The target is a PqqD family protein from Actinomycetes, or possibly one domain of it. The site is a largely helical face with exposed aliphatic and aromatic side chains, together with the strands and loops beside it.

Target sequence: MAVRPHSWIQAAVSADGRMELSGAGVQFHCGPVGTAMWIALCQRDWQLDAAAVLLAGYWHIDLANTRADLEIWVTELWDAGLLAYHE

The starting design is an 89-residue helical minibinder: NNSDYFEKNGALGKAMAKNPVKILVDFLKFLVKTKEGSDKLVDLFSQSPEDAKKAIPLLEKIVKSLKGDPELQQLFKDLIDSIKEKVSQ

Predicted complex (target, then binder):
Amino acid sequence: MAVRPHSWIQAAVSADGRMELSGAGVQFHCGPVGTAMWIALCQRDWQLDAAAVLLAGYWHIDLANTRADLEIWVTELWDAGLLAYHE
Amino acid sequence: NNSDYFEKNGALGKAMAKNPVKILVDFLKFLVKTKEGSDKLVDLFSQSPEDAKKAIPLLEKIVKSLKGDPELQQLFKDLIDSIKEKVSQ
Repeated sequence: MAVRPHSWIQAAVSADGRMELSGAGVQFHCGPVGTAMWIALCQRDWQLDAAAVLLAGYWHIDLANTRADLEIWVTELWDAGLLAYHE
Repeated sequence: NNSDYFEKNGALGKAMAKNPVKILVDFLKFLVKTKEGSDKLVDLFSQSPEDAKKAIPLLEKIVKSLKGDPELQQLFKDLIDSIKEKVSQ
């Protein structure tokens, strides 16, 4: 899976852990859980399996459930127009 | 568009529900301990001067909380310095 944010997306993380994703007339807001998932994806170059391992290991939760959360998160970001295929 | 919904749903949201900000901060403390983690945090927080302006107060708050751990405190000071340098280009 080679899905990444568009190069023009800006990610602004606030002191309360909330995040705003913006660019090209799109704005998307999330709380600290969404922020953590975004950070984990960035930490692992948007490789979903590796990001899931990072989050599941850190939060001590089941890997399959973590991977499912990330898939839904990525789908929500895709549906909001924030992601694109990467060559 | 607003997705606070994951804050209450899914395995991650349920695990973090009681103190998600503290848990996020602890995650940052974990990530900053490696060069790769630190470099990617710089990239994340330095995409624009506006992004850095919002993130730096969070990172400075973490620095203030770490007076009892000078080595980890210095890692966050270095992170902030790197972010400031990149966005000042």

The binder's N-terminal loop runs along target F28 and H29. Its helices 1 and 2 cover the surface around target V33, Y58 and W59, helix 3 passes target I39 and Q43, and helix 4 lies by the strand carrying target A12. All structures and binding effects here are computed, and it would take experiments to confirm them. Each candidate is a single mutation of the incumbent, meaning the best design so far.

At a first pass, D51R seems neutral for predicted binding. Binder D51, in helix 4, only grazes target Q10, A11 and A12. Arginine lies against those alanines and hydrogen bonds to target S22, while binder A55 gains a backbone hydrogen bond to target V13. The binder's N-terminus loses its backbone pairing with target H29, which may offset the gains. The starting design remains the incumbent.

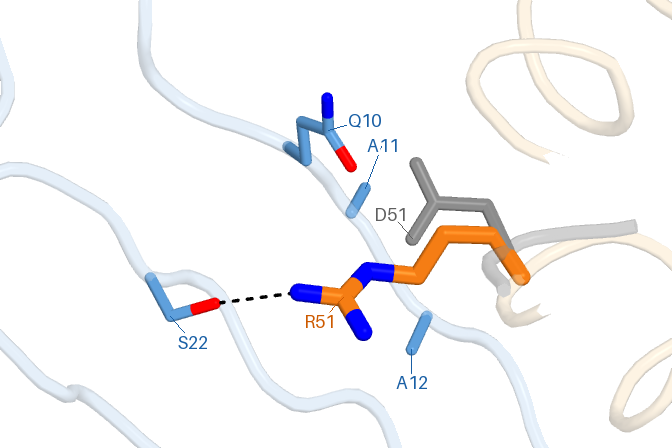
D51R, with the old side chain in gray, the new one in orange, and target Q10, A11, A12 and S22 in blue. Only one of the repeated predictions is pictured each time, with dashes for its possible hydrogen bonds; some don't hold up in repeat predictions, and the text doesn't count them.

The predicted effect of A11T, judged against the incumbent, is neutral. Binder A11, in helix 1, rests on target N65 and hydrogen bonds through its backbone to target D69. Threonine keeps this arrangement and also reaches target I61, while the salt bridge from binder D4 to target R18 disappears. The mutation is not kept.

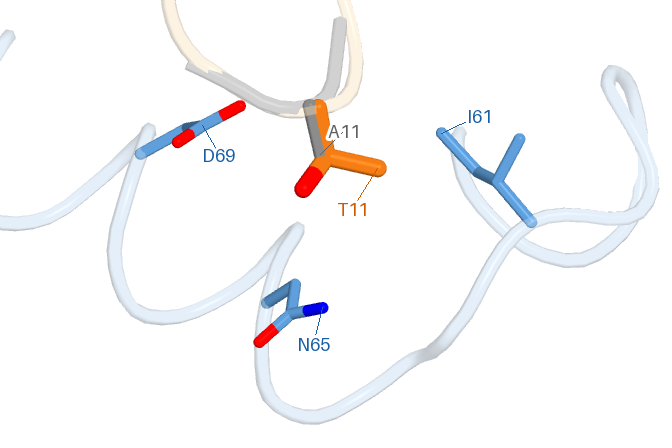
A11T beside target I61, N65 and D69.

P20W is predicted to make the binder hold the target far less well. Binder P20, in helix 2, sits against target P32, and tryptophan does too. Elsewhere, the N-terminal backbone pairing with target H29 is lost, but that also happens with the neutral D51R, so the contacts don't explain a drop this large. The indole may be too bulky here, or proline may help set the local backbone shape. Proline stays.

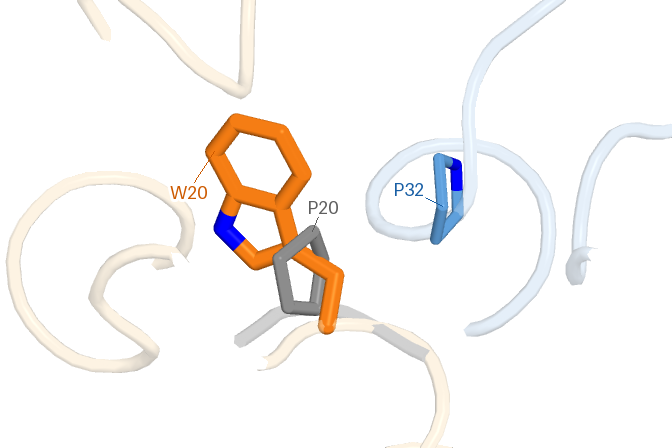
P20W next to target P32.

From what the model says, D51M likely has no effect on binding. Methionine turns the aspartate's glancing approach into fuller contact with target Q10 and A11. Meanwhile, binder N1 loses its backbone pairing with target H29, and binder D4 its salt bridge. A flexible hydrophobic chain here apparently brings no net benefit, and the incumbent stands.

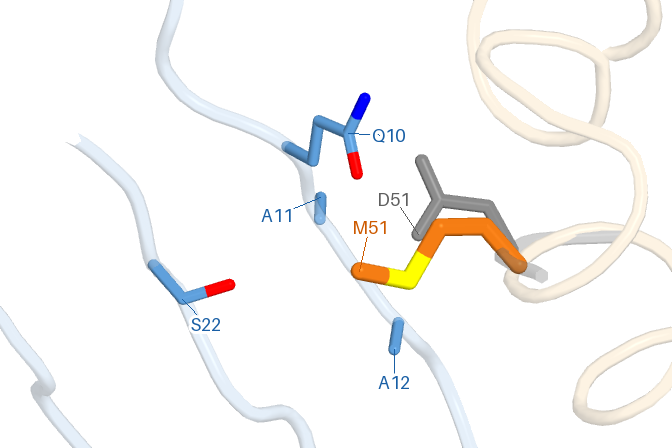
D51M with target Q10, A11, A12 and S22.

With K40W, the modelled complex seems far more loosely bound. Binder K40, in helix 3, lies along target Q43, hydrogen bonds to its backbone and forms a salt bridge with target D45. Tryptophan touches target I39, C42 and Q43 but gives up those polar interactions, and binder E7 and F27 lose hydrogen bonds to target G31 and Y58, respectively. A bulky neutral ring probably suits this polar edge poorly and may shift how the binder sits. Lysine is retained.

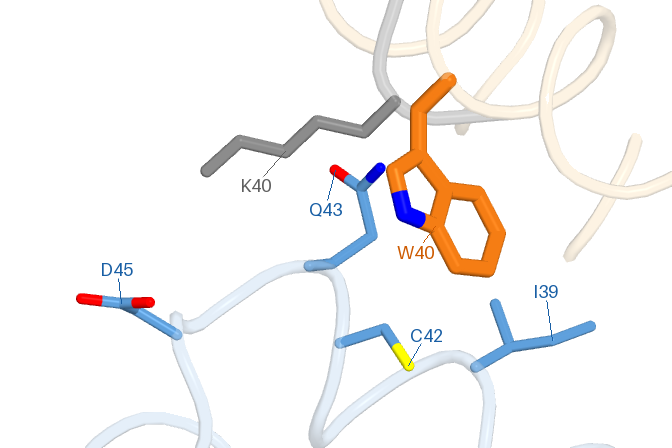
K40W among target I39, C42, Q43 and D45.

On a quick look, I23V seems to leave predicted binding unchanged. Binder I23, in helix 2, leans on target W59, and the smaller valine still reaches it, suggesting that isoleucine's extra carbon contributes little. Polar contacts from binder S3 and D4 drop away without evident cost. The incumbent is unchanged.

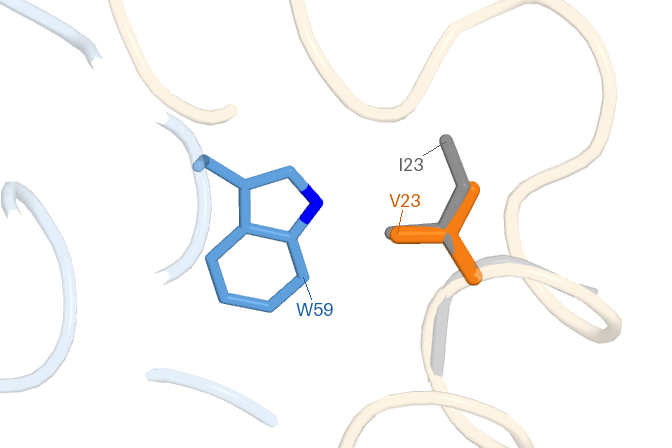
I23V against target W59.

Compared with the incumbent, the computed effect of S48Q on binding is neutral. Binder S48, in the loop between helices 3 and 4, just brushes target Q10. Glutamine makes fuller contact with it, and binder L44 and D51 settle against target C42 and Q10, respectively. However, binder Q47 loses its hydrogen bond to the backbone of target A11. This looks like an even trade, and it is not carried forward.

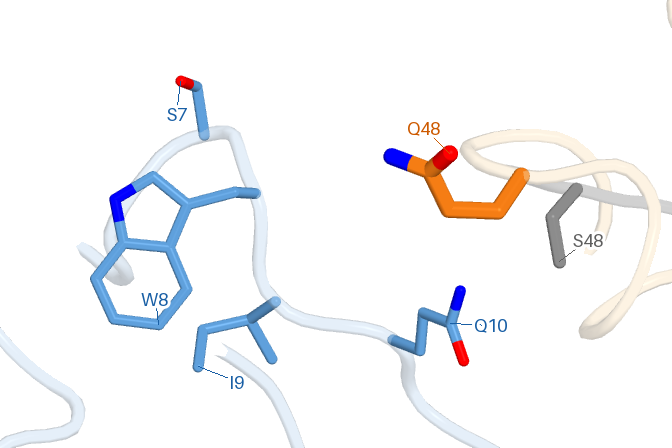
S48Q near target S7, W8, I9 and Q10.

L28H gives a binder that is expected to bind far worse. Binder L28, in helix 2, makes only marginal contact with target I39. The histidine variant cannot be placed reliably on the target, so there are no new contacts to interpret. One possibility is that leucine supports the binder's own helix packing, which a polar ring could disrupt. Leucine stays.

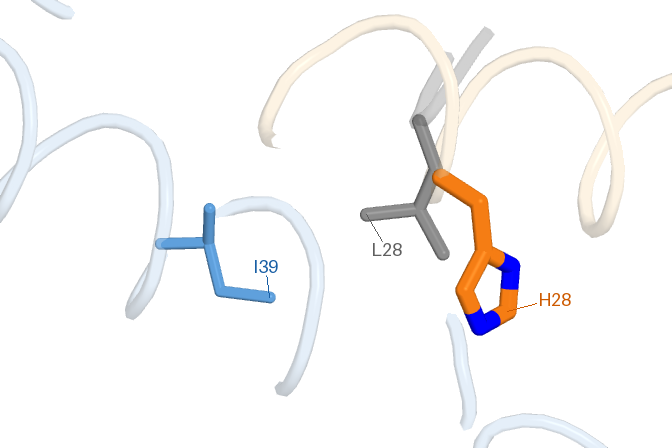
L28H with target I39.

According to the model, L31A likely diminishes binding. Binder L31, also in helix 2, fits against target Q43 and L54. Alanine no longer reaches L54 and scarcely meets Q43, and binder K40 loses its hydrogen bond to the Q43 backbone. New contacts from binder D26 and F30 apparently fail to make up for the missing bulk, so the candidate is dropped.

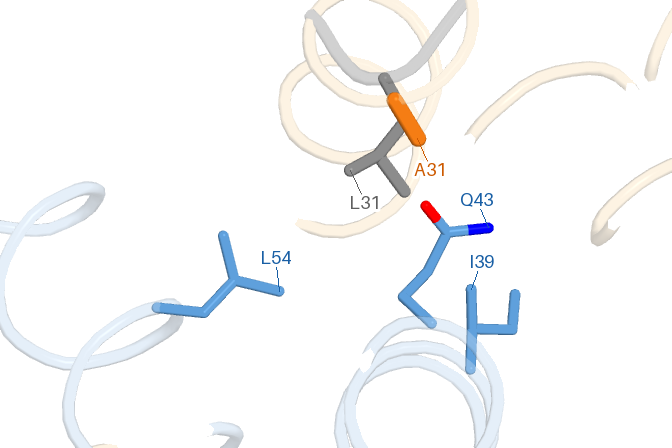
L31A beside target I39, Q43 and L54.

With A11G, the predicted complex seems just as tightly bound. Glycine gives up the alanine's contact with target N65 and its backbone hydrogen bond to target D69, and only skims target I61 and D69. The binder's N-terminus also loses contact with target F28. These interactions seem to carry little weight, though removing them gives no reason to replace the incumbent.

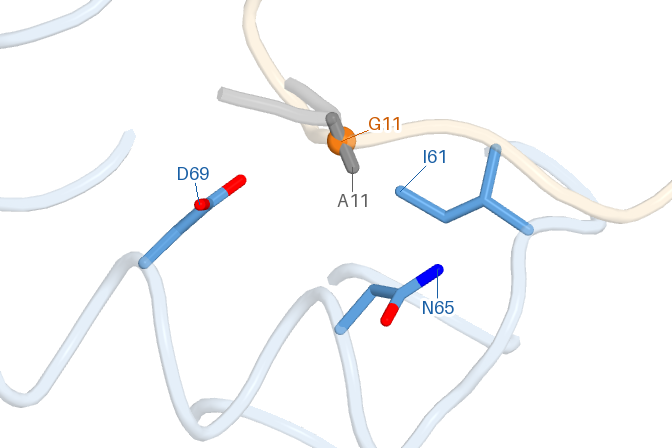
A11G with target I61, N65 and D69.

The quick read on D51V is that it seems to help predicted binding a great deal. Where aspartate only grazes the strand, valine sits against target Q10, A11 and A12. Binder S48 gains a hydrogen bond to target Q10, and the N-terminal hydrogen bonds rearrange. Arginine and methionine also remove the negative charge and add contact, yet are neutral, so shape is the likelier explanation. A short, branched hydrophobic side chain may fit closely while giving up little flexibility. This candidate becomes the incumbent.

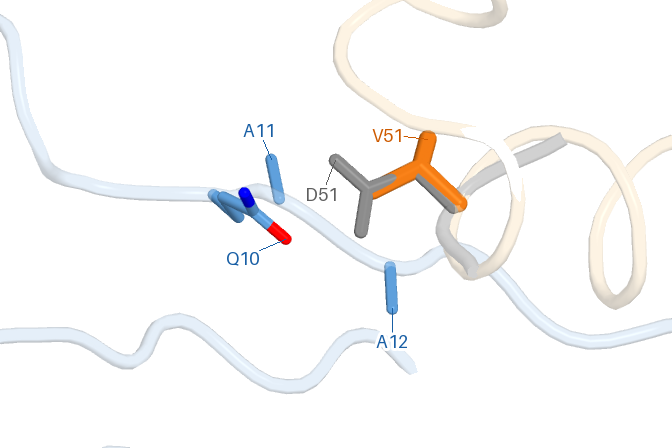
D51V against target Q10, A11 and A12.

The predicted effect of I23E on binding, judged against the new incumbent, is an improvement. Glutamate preserves the isoleucine's contact with target W59 and adds a hydrogen bond to it. Its methylenes can lie against the ring while the carboxylate accepts a bond from the indole NH, which neither isoleucine nor valine can do. That plausibly explains the gain, although the binder's N-terminus also picks up backbone pairing with target Q27 and H29. I23E is carried forward with D51V.

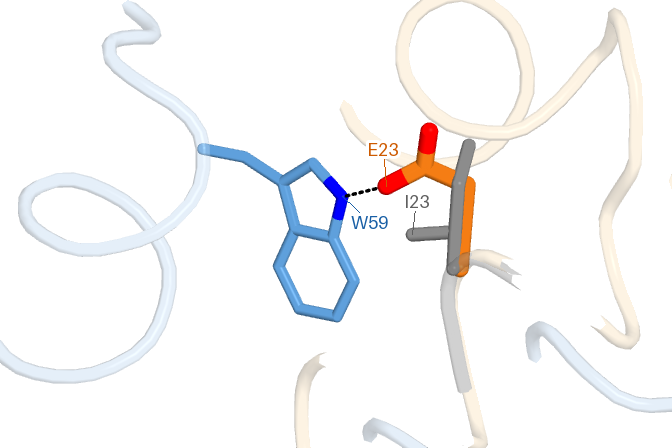
I23E next to target W59.

L31Y is predicted to weaken the binder's grip on the target. Tyrosine keeps the leucine's contacts with target Q43 and L54 and adds target I39, while binder F27, F30 and K40 gain contacts too. None of this accounts for the decline. Since alanine also does worse, the position may need something close to leucine in size and shape. The incumbent keeps L31.

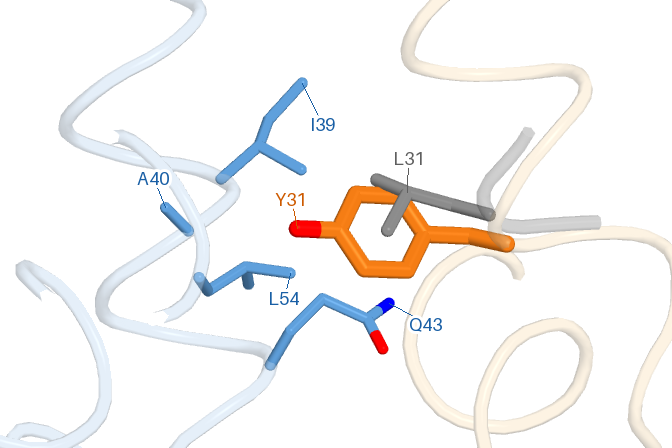
L31Y among target I39, A40, Q43 and L54.

Going by the model, F6R likely makes no difference to binding. Binder F6, in the N-terminal loop, nestles among target M37, D69, I72 and W73. Arginine exchanges that packing for a salt bridge with target E76, and binder N1 and S3 lose hydrogen bonds. The charge pair may compensate for the lost aromatic contact, but with no net gain, phenylalanine stays.

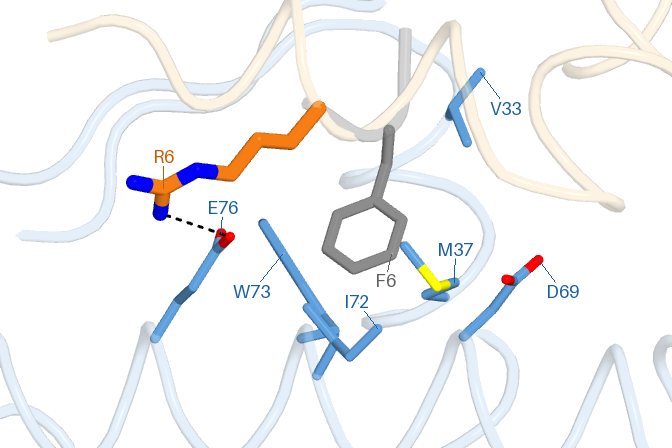
F6R with target V33, M37, D69, I72, W73 and E76.

With A55K, the computed complex seems much more loosely bound. In the incumbent, binder A55 in helix 4 forms a backbone-to-backbone hydrogen bond with target V13. Lysine puts its side chain against target A12 and V13, but that bond is lost, as is the contact between binder F45 and target V13. Backbones must come close to bond, and the long side chain probably holds them apart. Alanine is retained.

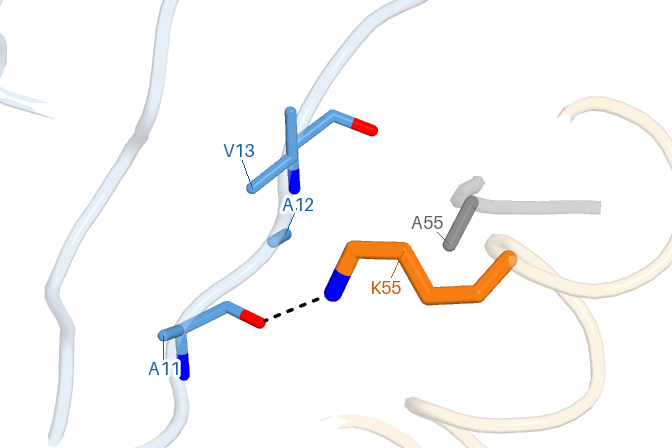
A55K beside target A11, A12 and V13.

At a glance, K54L seems binding-neutral in the model. Although it neighbours A55, binder K54 only skirts target A12 through A15 and E20 in the incumbent. Leucine is similarly peripheral and no longer reaches E20. So little contact probably explains why the charge is dispensable, and the mutation is not adopted.

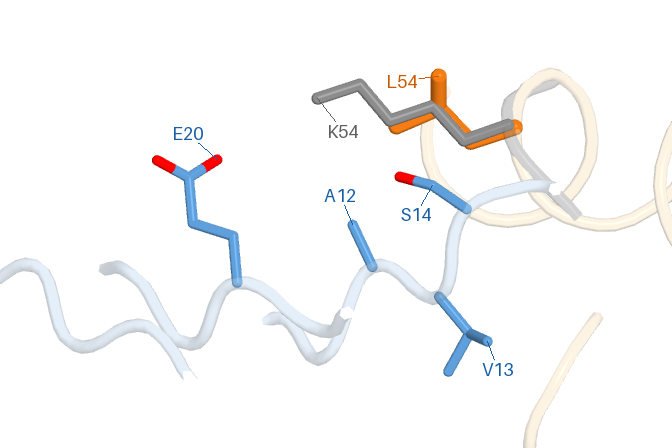
K54L near target A12, V13, S14 and E20.

Set against the incumbent, A11K has a neutral effect on predicted binding. Like threonine, lysine keeps the contact with target N65 and the backbone hydrogen bond to target D69 while extending to target I61. Glycine, threonine and lysine all fare about as well as alanine, which suggests a permissive position. The incumbent stands.

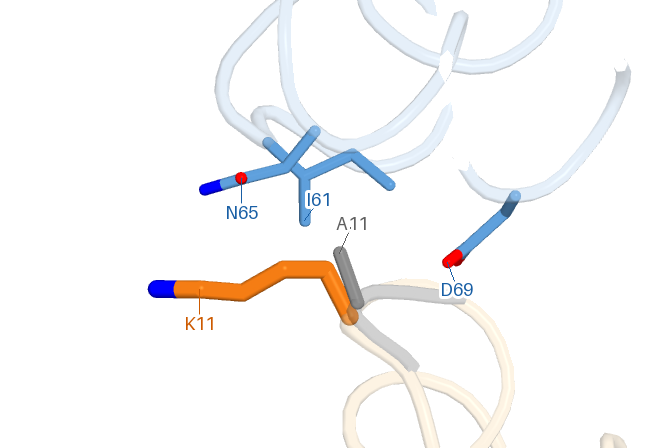
A11K with target I61, N65 and D69.

The best design overall carries D51V and I23E, and it is predicted to bind far better than the start, with a confidently modelled interface.

Final sequence: NNSDYFEKNGALGKAMAKNPVKELVDFLKFLVKTKEGSDKLVDLFSQSPEVAKKAIPLLEKIVKSLKGDPELQQLFKDLIDSIKEKVSQ

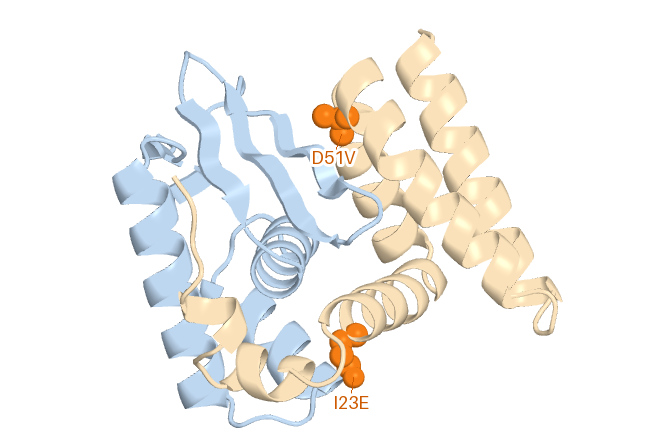
The whole final complex, with the target in pale blue, the binder in pale orange, and binder E23 and V51 as orange spheres.

For this target, the predictions favor a close fit along the strand from target Q10 to V13. That means a compact, branched hydrophobic residue at binder position 51, where valine gives a large gain and the longer replacements give none, and a small residue at binder position 55 so that the backbones can meet. On the helical face, they favor glutamate at binder position 23 to both touch and hydrogen bond to target W59, and leucine at binder position 31 against target Q43 and L54. Binder L12, M16, L24 and F27 supply much of the modelled hydrophobic contact, and binder E7 bonds to the target backbone around G31, though no candidate tests these positions.

The predictions also favor keeping binder P20, L28 and K40. The binder substitutions to avoid are tryptophan at 20 or 40, histidine at 28, lysine at 55 and, less severely, alanine or tyrosine at 31. Binder positions 6, 11, 48 and 54 tolerate the replacements tried. Added contact alone often fails to improve predicted binding, so choose each side chain for the space available and the polar partners within reach.